The target is a methyltransferase domain-containing protein from Carboxydocella.

Target sequence: MAAVKSLLLLEPLFQREKVRRVLDYGAGTLRNTRYLLNRGYTVYITDLPAQLEKVAGQARTSGVKGILAVDELEDTSLCLDLVTCNFVFNIIEDEREKQRLLSNVWRNLRPGGLFLLDVAYRRPGSGRNTLTEEEIEARVIPAGFSRVAVICRGQTLTVLFRRVPLVATKMVS

Starting nanobody, numbered sequentially along the chain: QVQLVETGGGLVQPGGSLRLSCTASGFIFGIPGMTWYRQAPGKQRELVAVILIRDGTTNYTDSVRGRFTISRDNTKNMVYLQMNSLKPEDTAVYYCNVPQYNSWGQGTQVTVSS

Here is the predicted structure of the unmutated complex.
């Protein structure tokens, strides 16, 4: 199974940015994970526990650096260069789970690290499980990202984000 | 550790106005934005409004654009939602949210009814 086209298209940028340590968020059957490993990246994976159970043996044999369930990621700061999330964000219906994903991504990227997001593109009036660029940005940007690039290919929307520096805020404890 | 408390909900007639407030407390460092969501009975939560802290940029879902205004107090960790020209379909529990931490308040009820 070939890797998703966004990885192929953006790999020259990943090399220019000196990306080495990557999280495959929603690793599924390890299609993209295997591609990244074969290209020499250090790859972590996350998915739902049931899916990780199915693929853990293959992941270890392939040389995956770490296998973390989504809830385990809440307690980590992996200082990664890149997180990829291919066709996962658009199928999560619960807004709290979407934010859990975004929080996990932000916390585990280094400052200035990259977040690659693929979704099924929604034109006005199309069905569920698709998103527009505006809908993606309204959720991702306030979670601590800035947009780097947008690529629209057929029914796929790819948005590349960068983790932005923290803004100092005085808070009442 | 981050606590969000919404206030300002209530019962109002169609065409009326309400102002919701969200007070953030606890240790919050460098939040990039705050949002309002709402949830009507039997529905999923939906995004209503966003404010980015760095530059004050705002965004709104289409159904409230032009009627609702999100704002913040630059000197406090407070965010407001001014709701004008209220309609029965705006009836919902409104939640304040800090997306970076996946932090939510308990919600405040807004009911728009004759």
């Amino acid at each position: 199974m070939a890797a998703v086209k966004s990885l192929l298209l953006l790999e020259p940028l990943f090399q220019r940015e000196k990306v080495r340590r990557v999280l495959d968020y929603g690793a599924g059957t390890l299609r993209n994970t295997r591609y990244l490993l074969n290209r020499g990246y250090t790859v972590y994976i996350t998915d739902l526990p049931a899916q990780l159970e199915k693929v853990a043996g293959q992941a270890r044999t392939s040389g995956v650096k770490g296998i973390l369930a989504v809830d385990e990621l809440e307690d980590t700061s992996l200082c990664l260069d890149l997180v990829t999330c291919n066709f996962v964000f658009n199928i999560i219906e619960d807004e709290r789970e979407k934010q859990r994903l975004l929080s996990n991504v932000w916390r585990n990227l280094r400052p200035g690290g990259l977040f690659l997001l693929d979704v099924a593109y929604r034109r006005p009036g199309s069905g569920r499980n698709t998103l527009t660029e505006e809908e993606i940005e309204a959720r991702v940007i306030p979670a601590g990202f800035s947009r780097v690039a947008v690529i629209c290919r057929g029914q796929t929307l790819t948005v590349l984000f960068r983790r932005v520096p923290l803004v100092a805020t005085k808070m009442v404890s | 550790q981050v606590q969000l408390v919404e206030t300002g909900g209530g019962l109002v007639q169609p065409g009326g106005s309400l102002r919701l407030s969200c007070t953030a407390s606890g240790f919050i460092f460098g939040i990039p934005g705050m949002t309002w969501y709402r949830q009507a009975p039997g529905k999923q939560r939906e995004l209503v409004a966003v404010i980015l802290i760095r530059d004050g940029t705002t965004n709104y879902t289409d159904s409230v654009r032009g009627r609702f205004t999100i704002s913040r107090d630059n000197t406090k960790n407070m965010v407001y939602l001014q709701m004008n020209s209220l309609k029965p379909e705006d009836t919902a529990v409104y939640y304040c949210n800090v997306p970076q931490y996946n932090s939510w308040g308990q919600g405040t009820q807004v009911t728009v009814s004759s």

Every structure here, and every gain, loss or tie, is computed rather than measured.

## Mutant 1: G33F and N102K

This pair is worth a look, because it is predicted to impair binding severely. In the parent (for now, the starting nanobody), G33 in CDR1 makes a backbone-to-backbone hydrogen bond with target P142, and N102 in CDR3 rests against target Q99. The mutant has no reliable bound pose. A phenyl ring may crowd the close backbone approach, and lysine may be unwelcome near target R96 and R100, but the effects can't be separated.

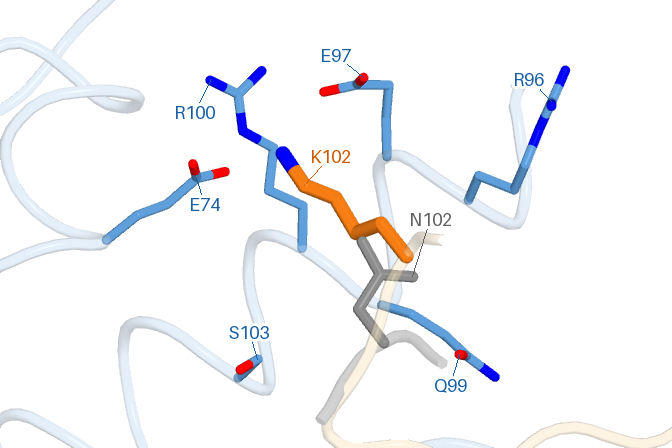
N102K laid onto the parent's pose near target R96, Q99 and R100, with the old side chain gray, the new one orange and target residues blue. Here and below, any dashes link polar atoms that lie close in one sampled model; some don't hold up in repeat predictions, and the text doesn't count them.

## Mutant 2: G26D and N102Y

My guess, going by the prediction, is that G26D with N102Y weakens binding greatly. The parent's G26 in CDR1 only brushes the target's tail, M171 to S173, while its N102 lies against target Q99. The mutant can't be placed with confidence. Lost glycine flexibility or added bulk in CDR3 could each be responsible.

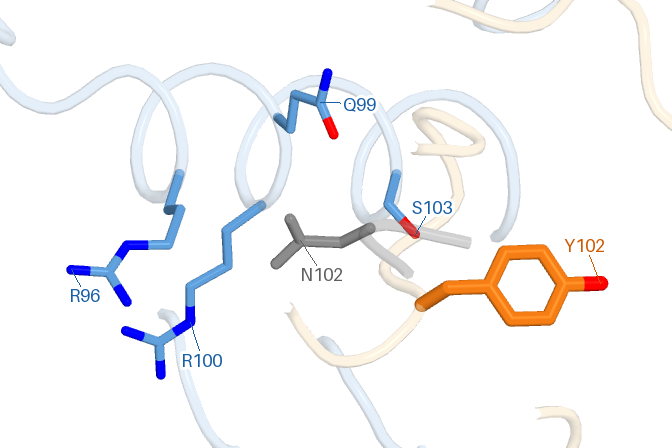
N102Y overlaid on the parent's pose, with target R96, Q99, R100 and S103.

## Mutant 3: G30N and R54I

The computed verdict on G30N with R54I is essentially unchanged binding, so the parent stays. Both original residues touch target V167, G30 through a backbone hydrogen bond and R54 in CDR2 through packing. In the mutant, N30 only grazes that target loop and I54 has no stable partner. Elsewhere, binder N59 gains a hydrogen bond to target E134, while binder N97 loses its bond to target Q99. The lost contacts seem to be dispensable or compensated.

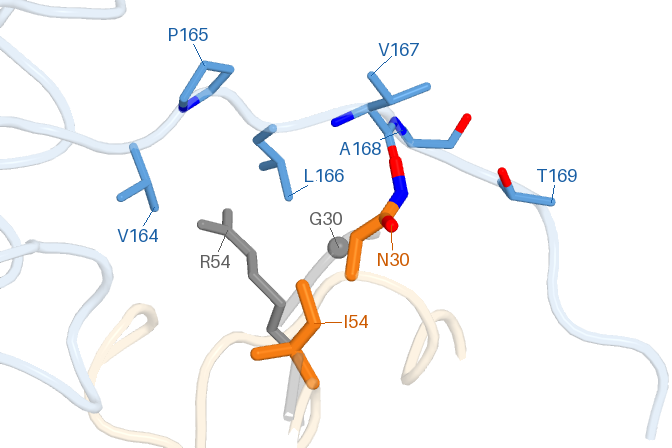
G30N and R54I beside the target stretch from V164 to T169.

## Mutant 4: G26V and P99I

G26V with P99I deserves a look, because predicted binding drops sharply. Binder G26 is peripheral, but P99 in CDR3 nestles against target Q99, P142 and A143, bridging two helical segments. No convincing pose remains afterward. I suspect that site needs proline's compact, rigid ring, although G26V could also contribute.

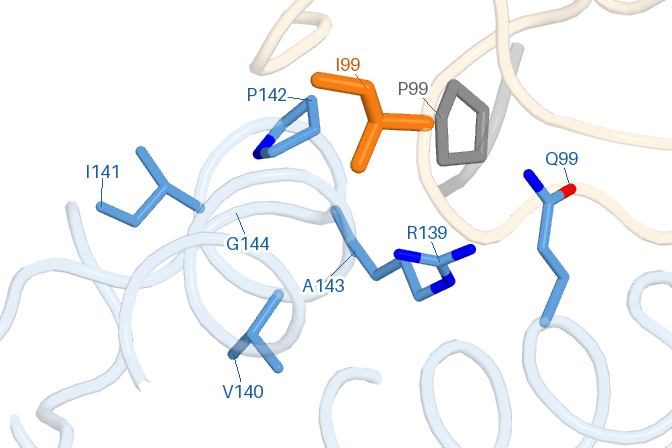
P99I on the parent's pose, with target Q99 and R139 to G144.

## Mutant 5: L52I

My reading of the prediction is that L52I strengthens binding. This CDR2 residue sits against target I141 and P142 both before and after. Isoleucine keeps leucine's size and hydrophobicity but branches closer to the backbone, which may fit this nonpolar patch better or steady the binder's strand. A hydrogen bond also appears between binder N59 and target E134. L52I is carried forward in the new parent.

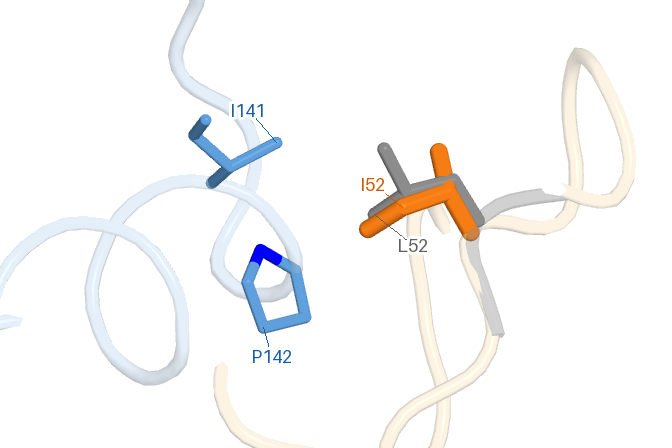
L52I next to target I141 and P142.

## Mutant 6: R54K and N102D

The verdict on R54K with N102D is much lower predicted binding. Binder position 54 has no lasting contact as either arginine or lysine. Binder N102 touches target Q99 and R100 in this parent, whereas D102 keeps only Q99. Binder F29 also picks up target T169. You might expect an acid to pair with the nearby target arginines, but no salt bridge appears. These modest shifts don't explain so large a loss.

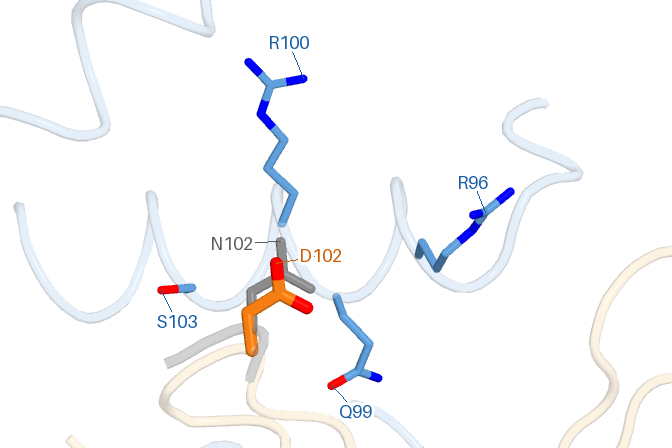
N102D with target R96, Q99, R100 and S103.

## Mutant 7: R54I

R54I alone is worth examining, because it impairs modelled binding. Neither side chain holds a steady contact with the target, so the contacts offer no explanation. The same mutation is part of a neutral pair in mutant 3, but there it comes with G30N and a different parent.

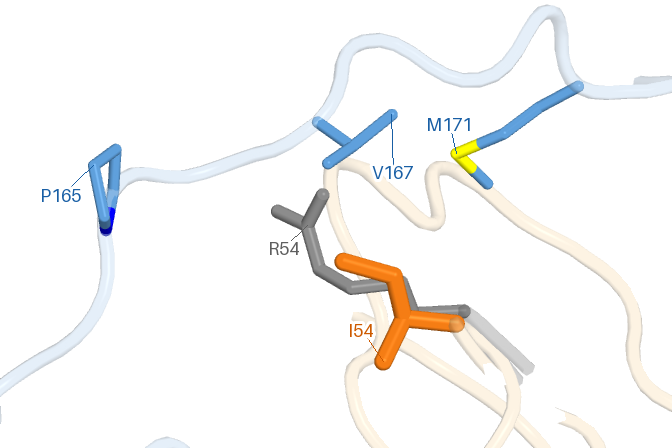
R54I with target P165, V167 and M171.

## Mutant 8: G33Q, N97T and P99I

I expect G33Q, N97T and P99I together to weaken binding drastically. In the parent, N97 in CDR3 only skims target Q99, while binder G33 and P99 both engage target P142, by hydrogen bonding and packing respectively. The mutant has no trustworthy pose. Crowding around that target proline is plausible, but no single mutation can take the blame.

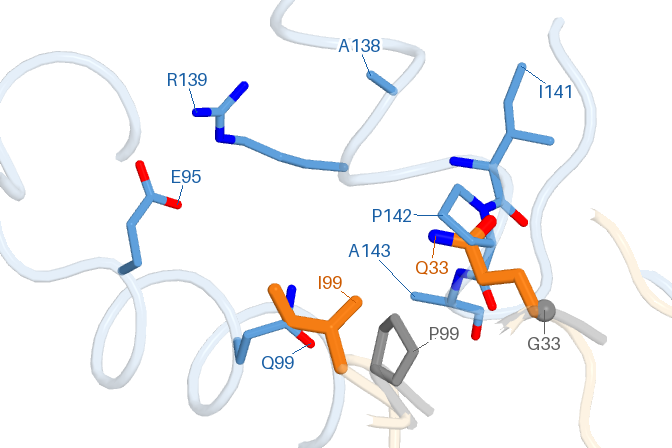
P99I and G33Q superimposed on the parent's pose near target Q99, P142 and A143.

## Mutant 9: G33D

For G33D, the computed verdict is greatly reduced binding. The parent's backbone hydrogen bond from G33 to target P142 gives way to a complex that can't be confidently modelled, and this time the mutation is isolated. Aspartate has the backbone atoms to make that bond too, so I infer that glycine is needed for its lack of a side chain or for the backbone angles it allows.

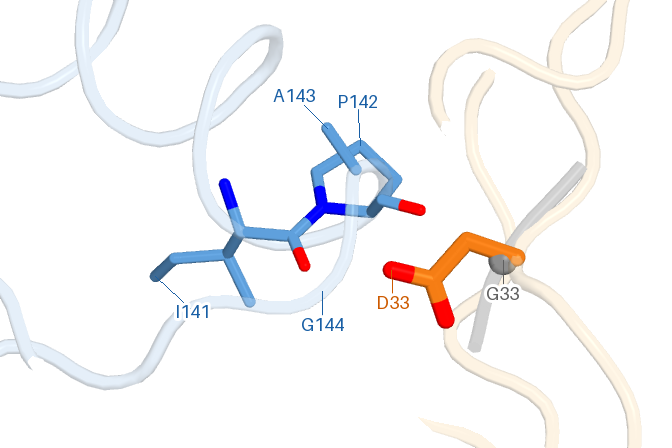
G33D laid onto the parent's pose beside target I141 to G144.

## Mutant 10: I52W

I52W merits a look, because it is predicted to impair binding badly. Binder I52 covers target I141 and P142, while tryptophan keeps only I141. The binder's framework R45 also leaves target R96, although binder G30 regains its backbone bond with target V167. The indole is probably too large for the patch and shifts how the nanobody sits.

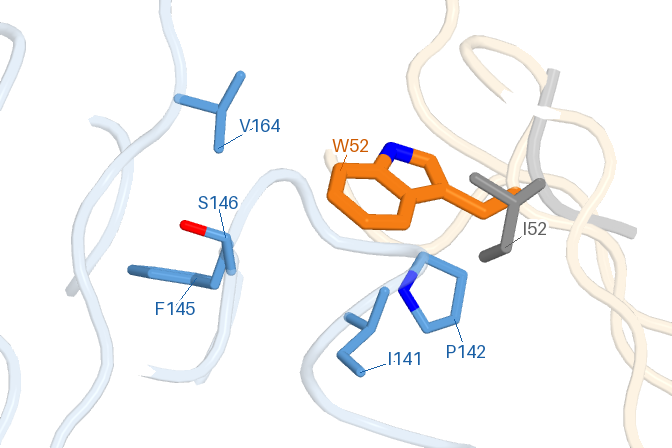
I52W among target I141, P142, F145, S146 and V164.

## Mutant 11: G33H, P99H and Y101I

My guess from the modelling is that this trio weakens binding by a wide margin. The parent's Y101 in CDR3 hardly reaches target S103, but its G33 and P99 are closely engaged around target P142. No dependable pose survives. Given G33D, losing the glycine could be enough, so this says little about the other two mutations.

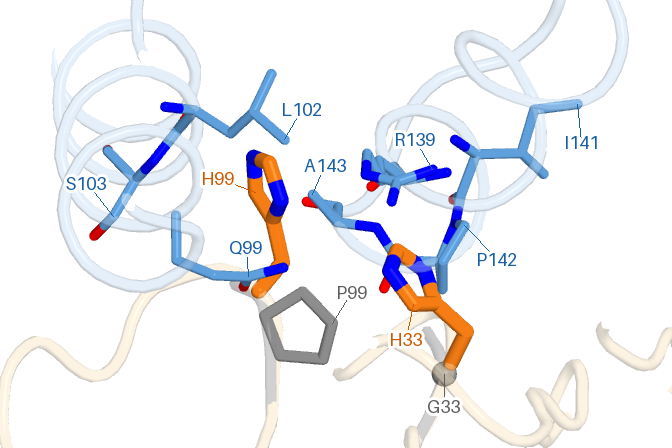
P99H and G33H overlaid on the parent's pose, with target Q99, S103, P142 and A143.

## Mutant 12: F29S and P32V

The verdict on F29S with P32V is improved predicted binding. Both sit in CDR1. Binder F29 grazes target A168 and S29 grazes target T169, while V32 keeps the proline's packing against target P142 and G144. Binder Y101 also settles against target W106. Valine may preserve the nonpolar contact while relaxing the loop, and serine removes an aromatic ring that does little at the interface. Either could help, and both join L52I in the parent.

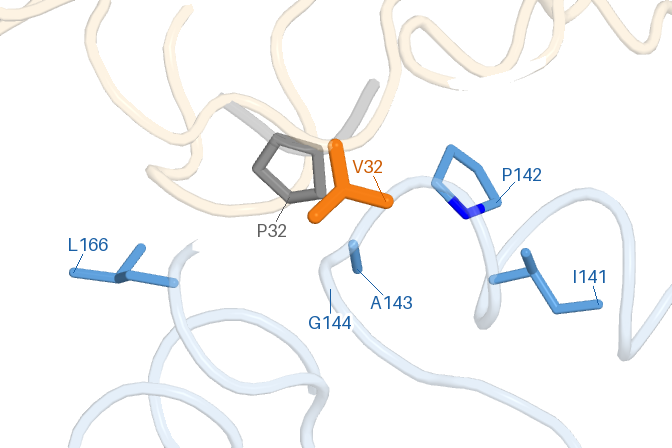
P32V with target I141 to G144 and L166.

## Mutant 13: P99G and Q100N

This CDR3 pair is worth a look, because computed binding falls steeply. The parent's P99 fits against target Q99, P142 and A143. Its Q100 lies on target W106 and A143 and hydrogen bonds through its backbone to target S103. The mutant's placement is uncertain. Glycine removes the ring and loosens the loop, and asparagine has a shorter reach, so both may cost packing.

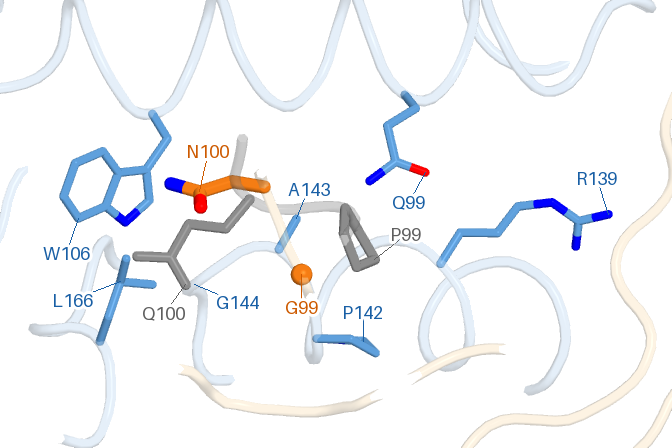
Q100N and P99G near target Q99, W106, P142 and A143.

## Mutant 14: I52L, P99G and Q100N

My expectation is that I52L, P99G and Q100N weaken binding severely. This repeats the CDR3 pair and restores leucine where binder I52 meets target I141 and P142. Again no credible pose emerges. The reversion offers no rescue, which fits the earlier preference for isoleucine.

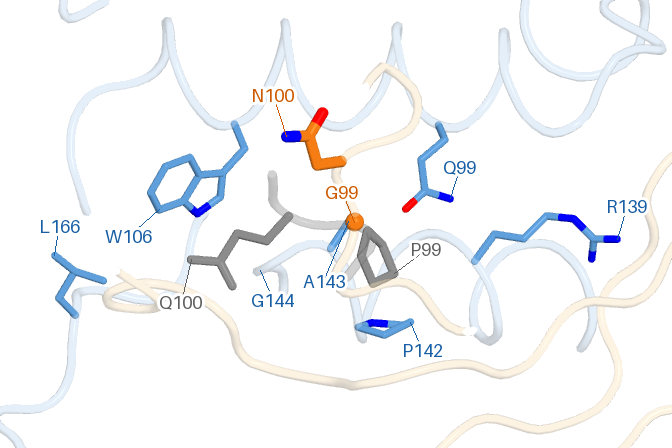
Q100N and P99G on the parent's pose, with target Q99, W106, A143 and L166.

## Mutant 15: P99Y and Y101V

The modelled verdict on P99Y with Y101V is far weaker binding. Binder Y99 keeps the proline's partners, adds target L102 and hydrogen bonds to the backbone of target R139. Binder A24 and F27 also pick up the target's tail.

However, binder V101 gives up target W106 and only brushes target Q99, and binder Q100 loses its hold on target S103, W106 and A143. My inference is that the pair displaces CDR3, and the new contacts don't repay that loss.

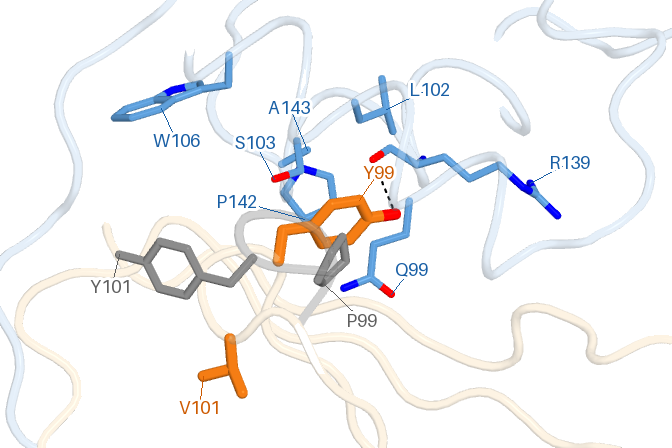
P99Y and Y101V with target Q99, L102, S103, W106 and R139.

## Mutant 16: S29P, G30K and Y101K

These three mutations are worth noting, because they are predicted to impair binding heavily. The parent's S29 and G30 lightly touch the target loop around T169, and its Y101 leans on target W106. No clear pose is found for the mutant. Adding proline and removing glycine could distort CDR1, while Y101K gives up an aromatic surface, but the cause is unresolved.

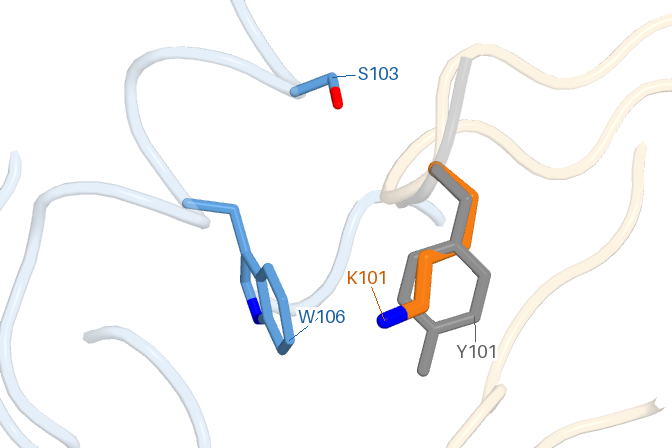
Y101K superimposed on the parent's pose beside target S103 and W106.

## Mutant 17: V32F, G33S and I52W

My guess, on the computed evidence, is that this combination weakens binding greatly. Binder V32, G33 and I52 all meet target P142 in the parent, and with all three enlarged the mutant has no reliable placement. I52W is already harmful alone, as is another replacement of G33, so V32F can't be judged separately.

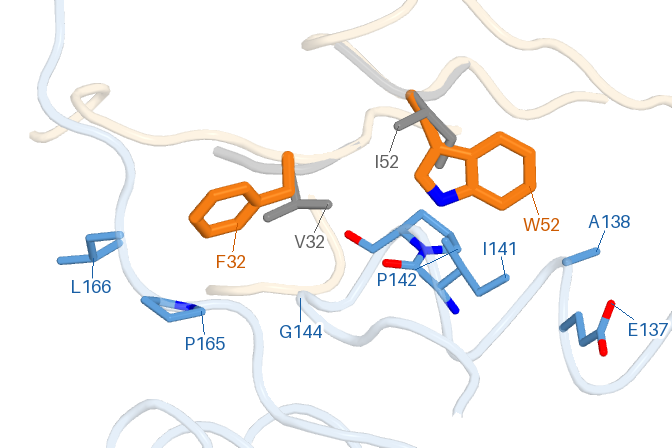
V32F and I52W laid onto the parent's pose near target I141, P142, G144 and L166.

## Mutant 18: I28Y, N59R and Q100V

The verdict on I28Y, N59R and Q100V is improved predicted binding. In CDR2, N59 only skims target E134 and A138, whereas R59 lies against target E137 and A138 and forms a salt bridge with E137. In CDR3, V100 keeps glutamine's backbone bond to target S103 and its packing on W106 and A143, and adds target L166. In CDR1, I28 has no stable contact, and Y28 just reaches target T169 and K170.

Elsewhere, binder I31 gains a backbone bond with target V167 and packing on T169, binder V32 reaches target V164, and binder Y101 leaves target W106. A long cation beside a glutamate and a valine in nonpolar surroundings both make chemical sense, but neither is tested alone. All three mutations are kept.

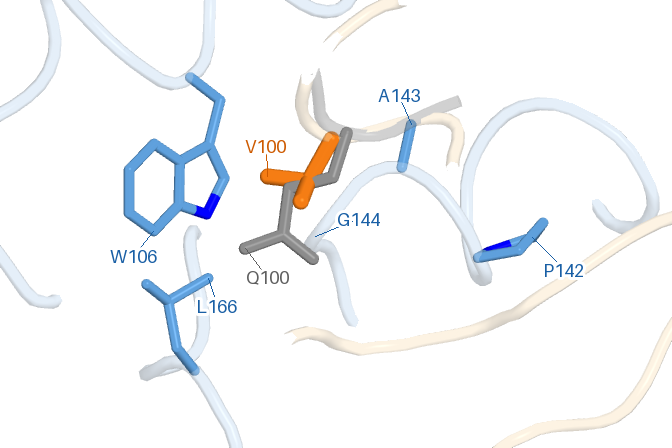
Q100V with target W106, P142, A143, G144 and L166.

## What this target wants

The best design is mutant 18, which carries I28Y, F29S, P32V, L52I, N59R and Q100V. It has a confidently modelled interface and is predicted to bind far better than the start.

Final sequence: QVQLVETGGGLVQPGGSLRLSCTASGFYSGIVGMTWYRQAPGKQRELVAVIIIRDGTTRYTDSVRGRFTISRDNTKNMVYLQMNSLKPEDTAVYYCNVPVYNSWGQGTQVTVSS

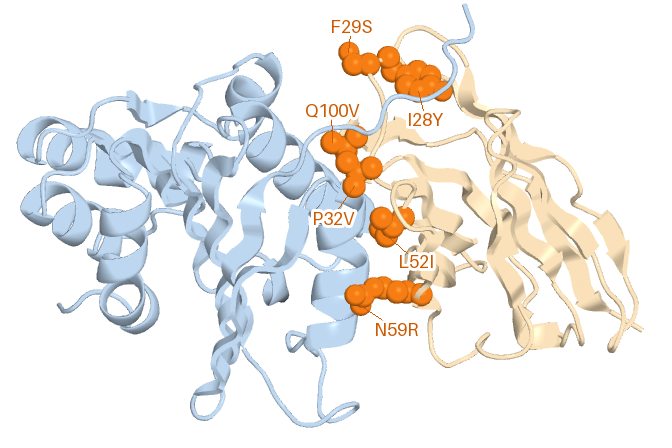
The whole final complex, with the target pale blue, the binder pale orange and side chains that differ from the start as orange spheres.

The predictions favor compact residues around target P142: glycine at binder position 33 for the backbone hydrogen bond, isoleucine at 52, valine at 32 and proline at 99. The evidence is cleanest for 33 and 52, which are each mutated alone. Binder T35 and V50 complete this patch, while framework Y37, R45 and W104 cover target E95, R96 and Q99, and binder R65 pairs with target E134. None of those supporting residues is tested.

Around that center, the predictions favor a small hydrophobic residue at binder position 100, facing target W106 and L166 with its backbone bond to S103 intact, together with arginine at binder position 59 to reach target E137. They argue against a side chain at binder position 33, tryptophan at 52 and R54I alone. More tentatively, they favor leaving binder G26, P99 and N102 as they are, since every combination that changes one of them does far worse.